The binder, a nanobody, covers a patch of strands and loops on elongation factor Tu from Ralstonia, where aromatic and other nonpolar side chains lie among charged ones. All structures and outcomes here are computed predictions, plausible but untested by experiment.

Target sequence: MKPDAIIKVRFFTTAEGGRNTAVEGQFYACPLFVEGEGQGFDCRLLLEGQRLELGSTYEVPVKFLYREPALSKLAVGKHVLLWEGRDVAKGQVIKIADEP

Starting binder: QVQLVESGGGLVQAGGSLRLSCAASGFTYKIYYMYWYRQAPGKEREWVAAIYTGDGSTRYADSVKGRFTISRDNAKNTVYLQMNSLKPEDTAVYYCNVLTRREGGDGEYYWGQGTQVTVSA

Folding the sequences together gives this model.
Amino acid sequence: MKPDAIIKVRFFTTAEGGRNTAVEGQFYACPLFVEGEGQGFDCRLLLEGQRLELGSTYEVPVKFLYREPALSKLAVGKHVLLWEGRDVAKGQVIKIADEP
Amino acid sequence: QVQLVESGGGLVQAGGSLRLSCAASGFTYKIYYMYWYRQAPGKEREWVAAIYTGDGSTRYADSVKGRFTISRDNAKNTVYLQMNSLKPEDTAVYYCNVLTRREGGDGEYYWGQGTQVTVSA
């Protein structure tokens, strides 16, 4: 799957109010919220079997459910939050794909 | 078989109200998120509201905050969108969307067929 962006992401620890378990599998899907924006953008983190430990920072490819609306609100350096009823991770955009 | 069926759309005058429903059936994996999206003619489909099934927490697009309410019944099979103070700009096909997830990460999105909402000036 071709990514739309790469984010530097840290899932909060359980003590910080985050998830109880690390994420792993082929994808992790959730709404993503961009700083200063009022709408959410559904996305998949492309894990390819990687395990993302809580509290650690990873550079992770991201694919959006609807690419163009999401990319219209992103730029390198923008902060993002991932949401599971509460914020469970924070991230920062480090690359945006140049694909048409 | 998995189905999402929207209903409740129609024609309403500006300032009016509508209540949309989406009935979900046939799912074998847990539904973690239920959403409403909309698509106006000539525009891209946009996110409107989300509800997280774990605790019922909700989030809304700024364009609908204070006017729309997403909710879910106790049976966990139906999500609603109460739309108040409707404006002509709210005219769109409204889509129900759900995200299922296996424990540990992998997820799939499912879409309904949509229901038309038309708000006349």

Numbering runs sequentially along each chain, not by an antibody scheme. Every replacement is made in the current lead, the best binder so far.

The first design changes Y to H at position 33 and R to S at position 101. Binder Y33 rests against target C30, P31, W83 and E84 and hydrogen-bonds to W83's backbone, while binder R101 forms a salt bridge with E84. Do the replacements reduce predicted affinity?

Yes, they reduce it. H33 loses the backbone bond and the contact with target C30, and S101 has no steady partner. Either loss could be responsible.

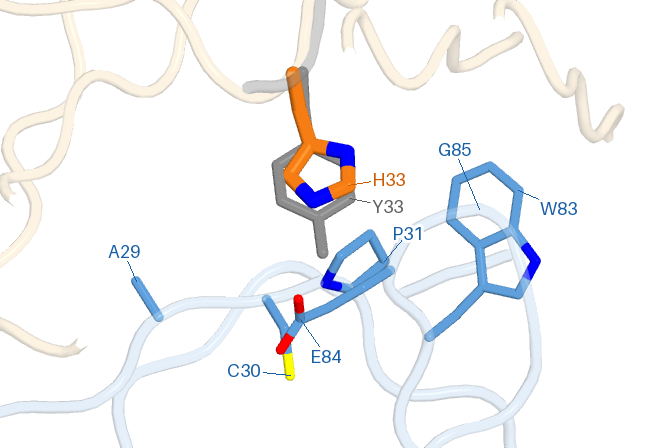
Y to H at position 33, with the old side chain gray, the new one orange and target residues, including P31, W83 and E84, blue. In every panel, a dashed line is a polar contact in that particular model; the discussion ignores those that don't recur across predictions.

Binder R59 lies against target F33 and W83 and pairs with D87, while binder D106 hydrogen-bonds to the backbone of target Q26 and F27. Is a design with R to H at position 59 and D to E at position 106 predicted to outperform the current lead?

No, it falls far short. The binder cannot be placed reliably, so its new contacts are unknown.

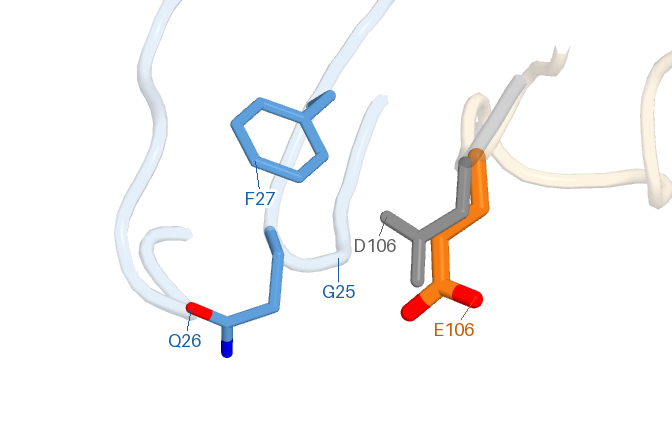
D to E at position 106, beside target G25, Q26 and F27.

Binder Y52, in CDR2, covers target W83, E84 and G85, and binder R101 bonds to target E84 and A29. With Y to H at position 52 and R to V at position 101, does the design retain less predicted affinity?

Yes, far less, and no dependable bound arrangement emerges. Disturbing two neighbours of target E84 together may be the cause.

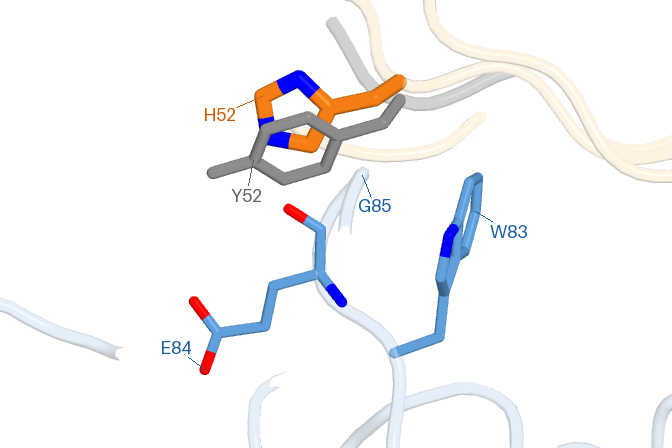
Y to H at position 52, with target W83, E84 and G85.

Binder D55, also in CDR2, only grazes target G85. How does D to N at position 55 alter the modelled interaction?

It enhances it, and this design becomes the current lead. N55 hydrogen-bonds to the backbone of target G85. An amide can donate a hydrogen bond where a carboxylate cannot, which probably explains the gain.

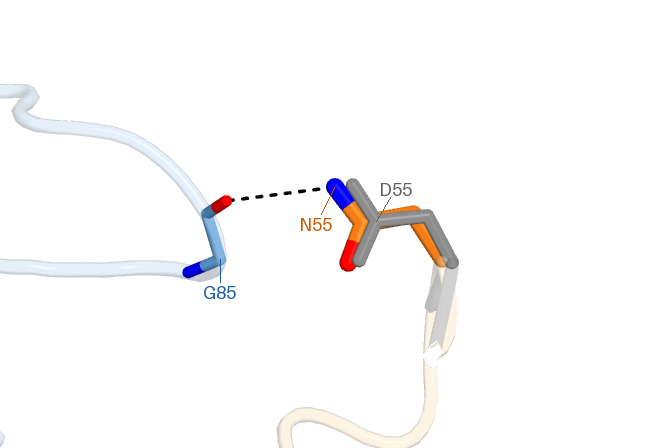
D to N at position 55, next to target G85.

In CDR3, binder L99 touches target A29, and binder G105 brushes target E24, F27 and Y28. Do L to E at position 99 and G to L at position 105 lower the expected affinity?

Yes, sharply, and the binder's placement becomes uncertain. A charge at a nonpolar contact could be costly, as could bulk in place of a flexible glycine.

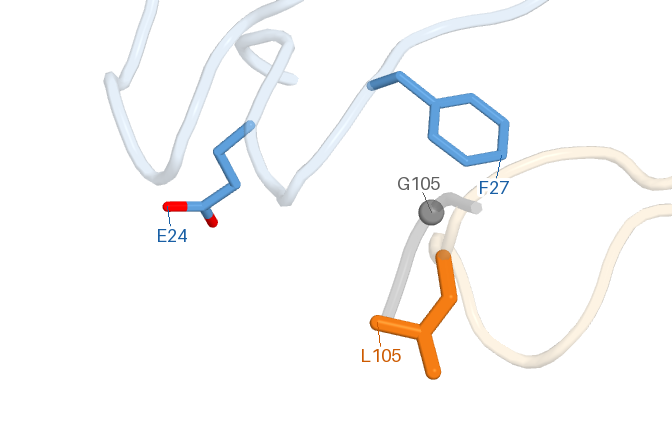
G to L at position 105, near target E24 and F27.

Binder Y35 hydrogen-bonds to target D42, and the backbone of binder G107 to target R44. Does a design with Y to F at position 35 and G to S at position 107 beat the current lead in predicted binding?

Yes, by a wide margin, and both replacements are carried forward. F35 gives up the hydrogen bond but sits against target P31 and D42. S107 bonds to the backbone of target A29, and binder Y109 gains contact with target R44. Closer ring packing or a better-anchored CDR3 may contribute, but neither replacement is tested alone.

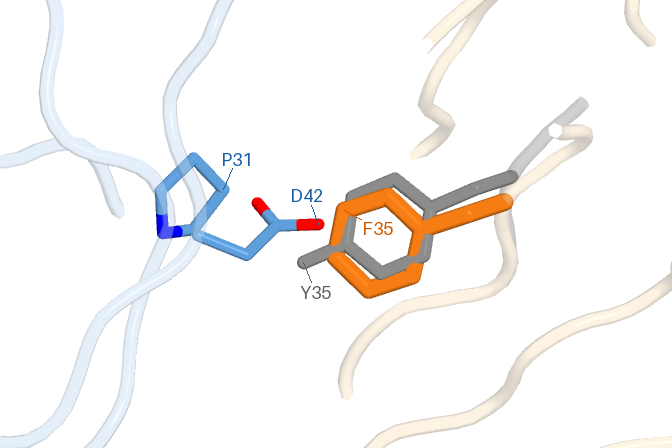
Y to F at position 35, with target P31 and D42.

Binder L99 meets target A29, whereas binder G104 has no steady partner. After L to P at position 99 and G to I at position 104, is less affinity expected to remain?

Yes, much less. P99 meets target D42 instead, I104 skims target F27, and binder Y33 leaves target W83 and E84. Proline may reshape the base of CDR3 and unsettle its neighbours.

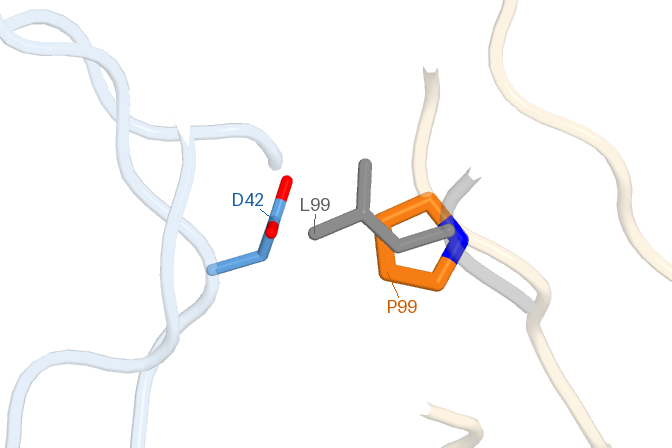
L to P at position 99 near target D42, with the old binder laid onto the new pose.

Binder F35 touches target P31 and D42, and binder Y52 spans target W83 to G85. What do F to W at position 35 and Y to H at position 52 do to the predicted interaction?

They greatly diminish it. W35 hydrogen-bonds to target D42 and H52 to the backbone of target E84, yet binder Y33 loses its bond to target W83. The larger ring may displace Y33, at a cost the new bonds do not repay.

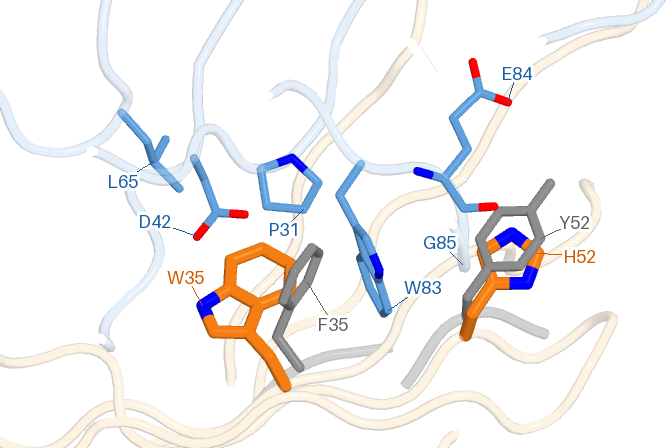
Y to H at position 52 and F to W at position 35, with target residues including D42, L65, W83 and E84.

In the current lead, R59 leans on target F33 and W83. Does R to Q at position 59 reduce computed affinity?

Yes, greatly. Q59 touches the same rings, although binder S57 loses contact with target W83. The contacts hardly explain so large a drop; arginine's charge may matter near acidic target residues such as D87.

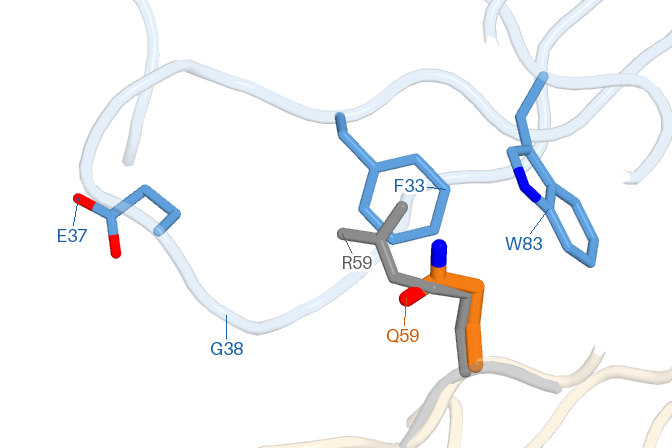
R to Q at position 59, among target F33, E37, G38 and W83.

The ring of binder Y52 lies along target W83, E84 and G85. Is a design with Y to L at position 52 expected to bind better than the current lead?

No, it does far worse. L52 reaches only target E84, and binder N55 loses its hold on target G85. In this setting, the smaller side chain seems to leave that loop poorly supported.

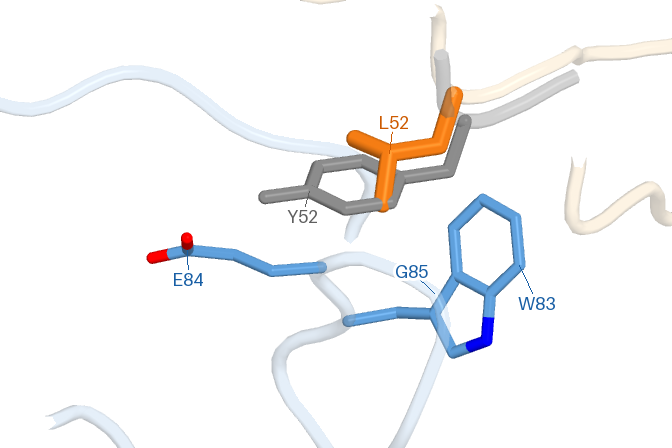
Y to L at position 52, beside target W83, E84 and G85.

Binder Y33, in CDR1, bridges target C30 and P31 to W83 and E84. Does Y to L at position 33 leave less predicted affinity?

Yes, far less. L33 keeps target P31 and W83 but has no hydroxyl for the bond to W83's backbone, and binder Y52 and N55 also lose contacts. Tyrosine's reach and hydroxyl both appear useful.

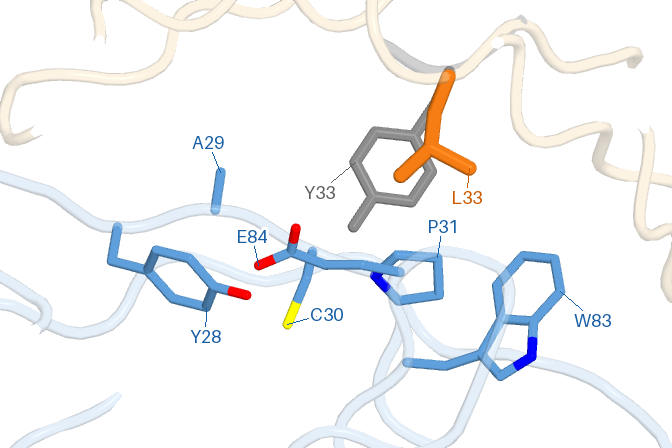
Y to L at position 33, with target residues including C30, P31, W83 and E84.

Binder Y32 makes no lasting target contact, while binder Y52 covers target W83 to G85. How do Y to D at position 32 and Y to L at position 52 change the modelled interaction?

They strengthen it, making this design the current lead. D32 has no steady partner either, and L52 touches only target E84. Binder N55 loses its bond to target G85, but framework residues Y37, A61 and D62 gain contacts with target L65, Q39 and G38, respectively. Since L52 alone does far worse in the same parent, D32 makes the difference. Its effect is presumably indirect, perhaps through the shape of CDR1.

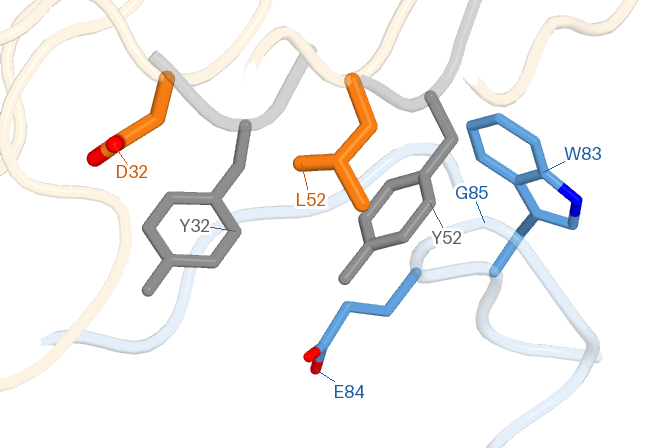
Y to L at position 52 and Y to D at position 32, with target W83, E84 and G85.

Binder R102 now forms a salt bridge with target E84 and a backbone bond with A29. Binder Y109 lies against target D42, R44 and L65 and bonds to C43's backbone. Do R to F at position 102 and Y to Q at position 109 weaken predicted binding?

Yes, severely. The binder shifts, F102 meets target Y28, and Q109 finds no stable contact. CDR3 probably loses anchors at both positions.

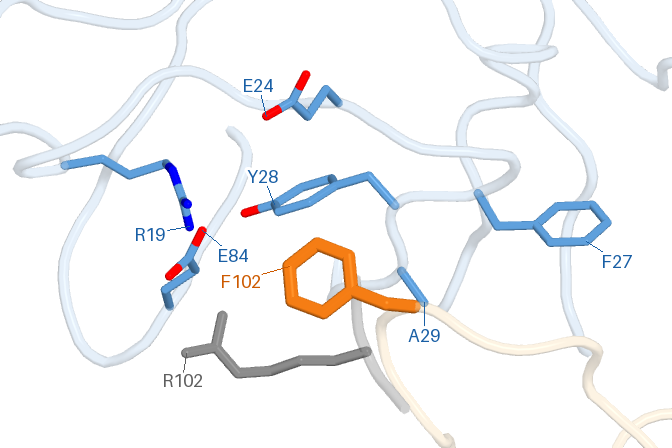
R to F at position 102, with target residues including R19, Y28, A29 and E84.

Binder F35 contacts target D42, and binder L52 target E84. With F to P at position 35 and L to F at position 52, does the design surpass the current lead in computed binding?

No, it underperforms. F52 covers target W83 to G85, but P35 scarcely reaches target D42, and binder Y33 loses its bond to target W83. Proline may cost more than the restored ring returns.

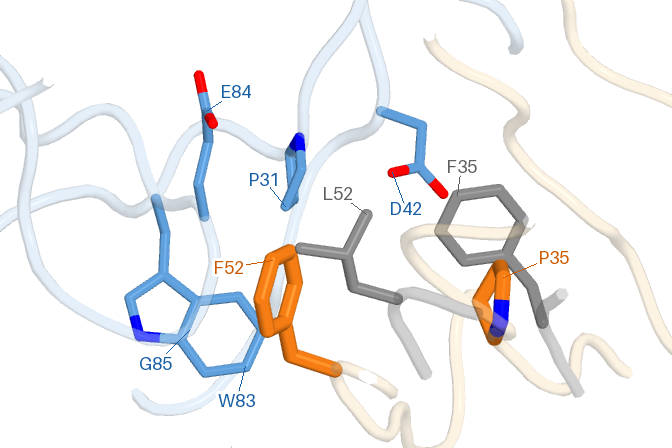
L to F at position 52 and F to P at position 35, with target P31, D42 and W83 to G85.

Binder L99 still rests on target A29. Is a design with L to Y at position 99 predicted to hold less affinity?

Yes, much less. Y99 touches target A29 and D42, but the binder moves, breaking the bonds from its W47 to target D42 and its R102 to target A29. The ring is probably too large for this site.

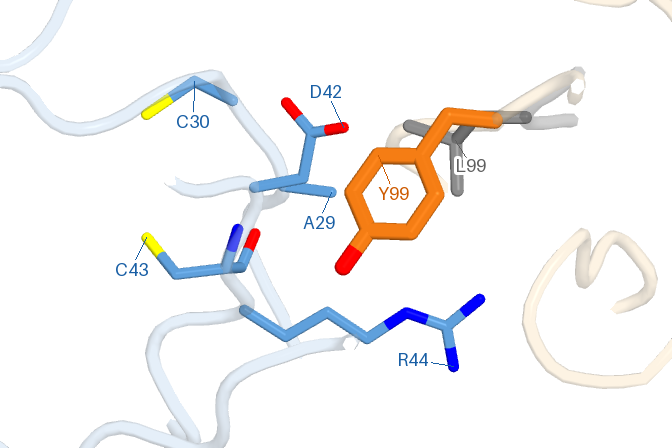
L to Y at position 99, among target A29, C30 and D42 to R44.

Binder N97 lightly touches target L65, while binder S107 now contacts target F27 and R44. How do N to L at position 97 and S to P at position 107 affect the predicted interaction?

They leave it about the same, and neither is kept. L97 remains marginal, and P107 preserves the backbone bond to target R44 while adding contact with A29. Gains and losses elsewhere seem to cancel.

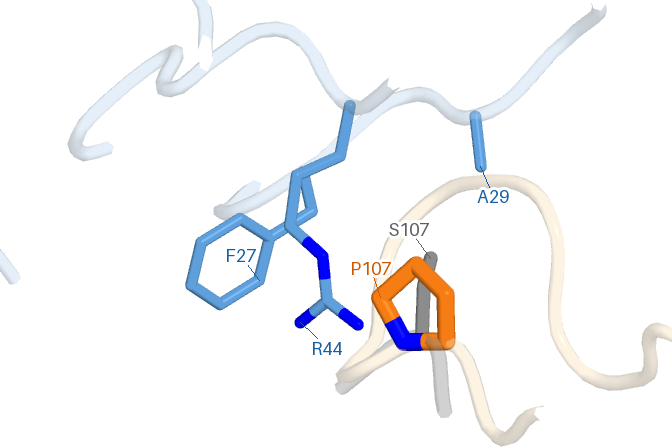
S to P at position 107, with target F27, A29 and R44.

Binder L99 sits against target A29, and binder G104 now pairs backbone to backbone with target Q26 and F27. Do L to V at position 99 and G to R at position 104 cut the expected affinity?

Yes, steeply. V99 only brushes target D42, R104 loses the backbone pairing, and binder Y33 parts from target W83. Valine may be too short, and the pairing may need glycine's flexibility.

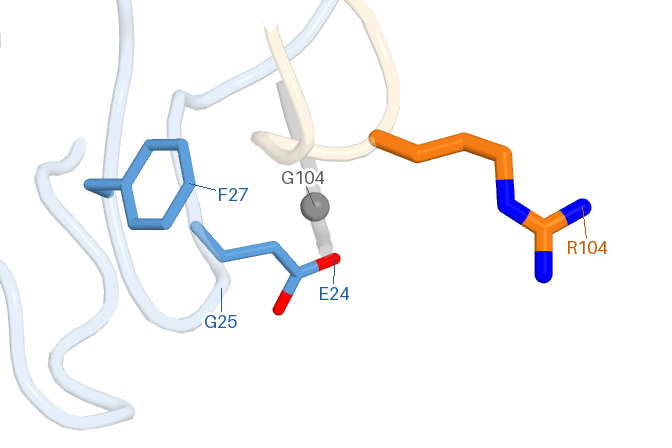
G to R at position 104, near target E24, G25 and F27.

Binder F35 adjoins target D42, and binder R102 holds target E84 and A29. Is a design with F to Y at position 35 and R to G at position 102 predicted to outdo the current lead?

No, it trails far behind, with no trustworthy placement. Losing the salt bridge is a plausible cause, though the restored hydroxyl may also contribute.

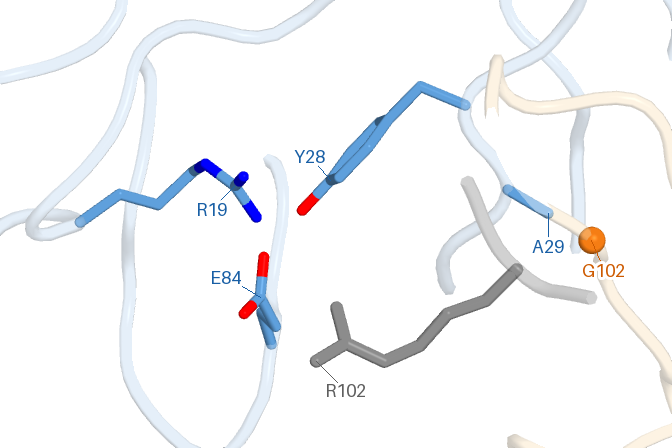
R to G at position 102, laid onto the earlier design's pose, with target R19, Y28, A29 and E84.

The best design overall carries Y to D at position 32, Y to F at position 35, Y to L at position 52, D to N at position 55 and G to S at position 107. It is predicted to bind far better than the starting binder, with a confidently modelled interface.

Its sequence: QVQLVESGGGLVQAGGSLRLSCAASGFTYKIDYMFWYRQAPGKEREWVAAILTGNGSTRYADSVKGRFTISRDNAKNTVYLQMNSLKPEDTAVYYCNVLTRREGGDSEYYWGQGTQVTVSA

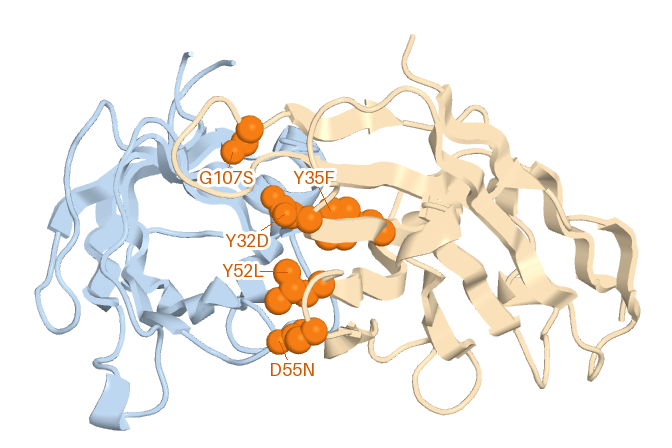
The final complex, with the target pale blue, the binder pale orange and the side chains that differ from the start as orange spheres.

For this target, the predictions favor an aromatic centre: binder Y33 reaching the backbone of target W83, and binder F35, Y37, W47 and Y109 gathered around target D42. They favor arginine at binder position 59, beside target F33, W83 and D87, and a medium-sized nonpolar leucine at binder position 99, against target A29. Single replacements support the choices at positions 33, 59 and 99.

On the weaker evidence of paired replacements, they favor a CDR3 with R102 pairing with target E84, a flexible G104 following the target backbone, and a compact residue at position 107. Leucine at binder position 52 is favored only alongside D32, and N55 helps when introduced, although its hydrogen bond does not persist. The predictions argue against shortening binder Y33, exchanging R59 for a neutral residue or enlarging L99, and they suggest caution with tryptophan or proline at position 35.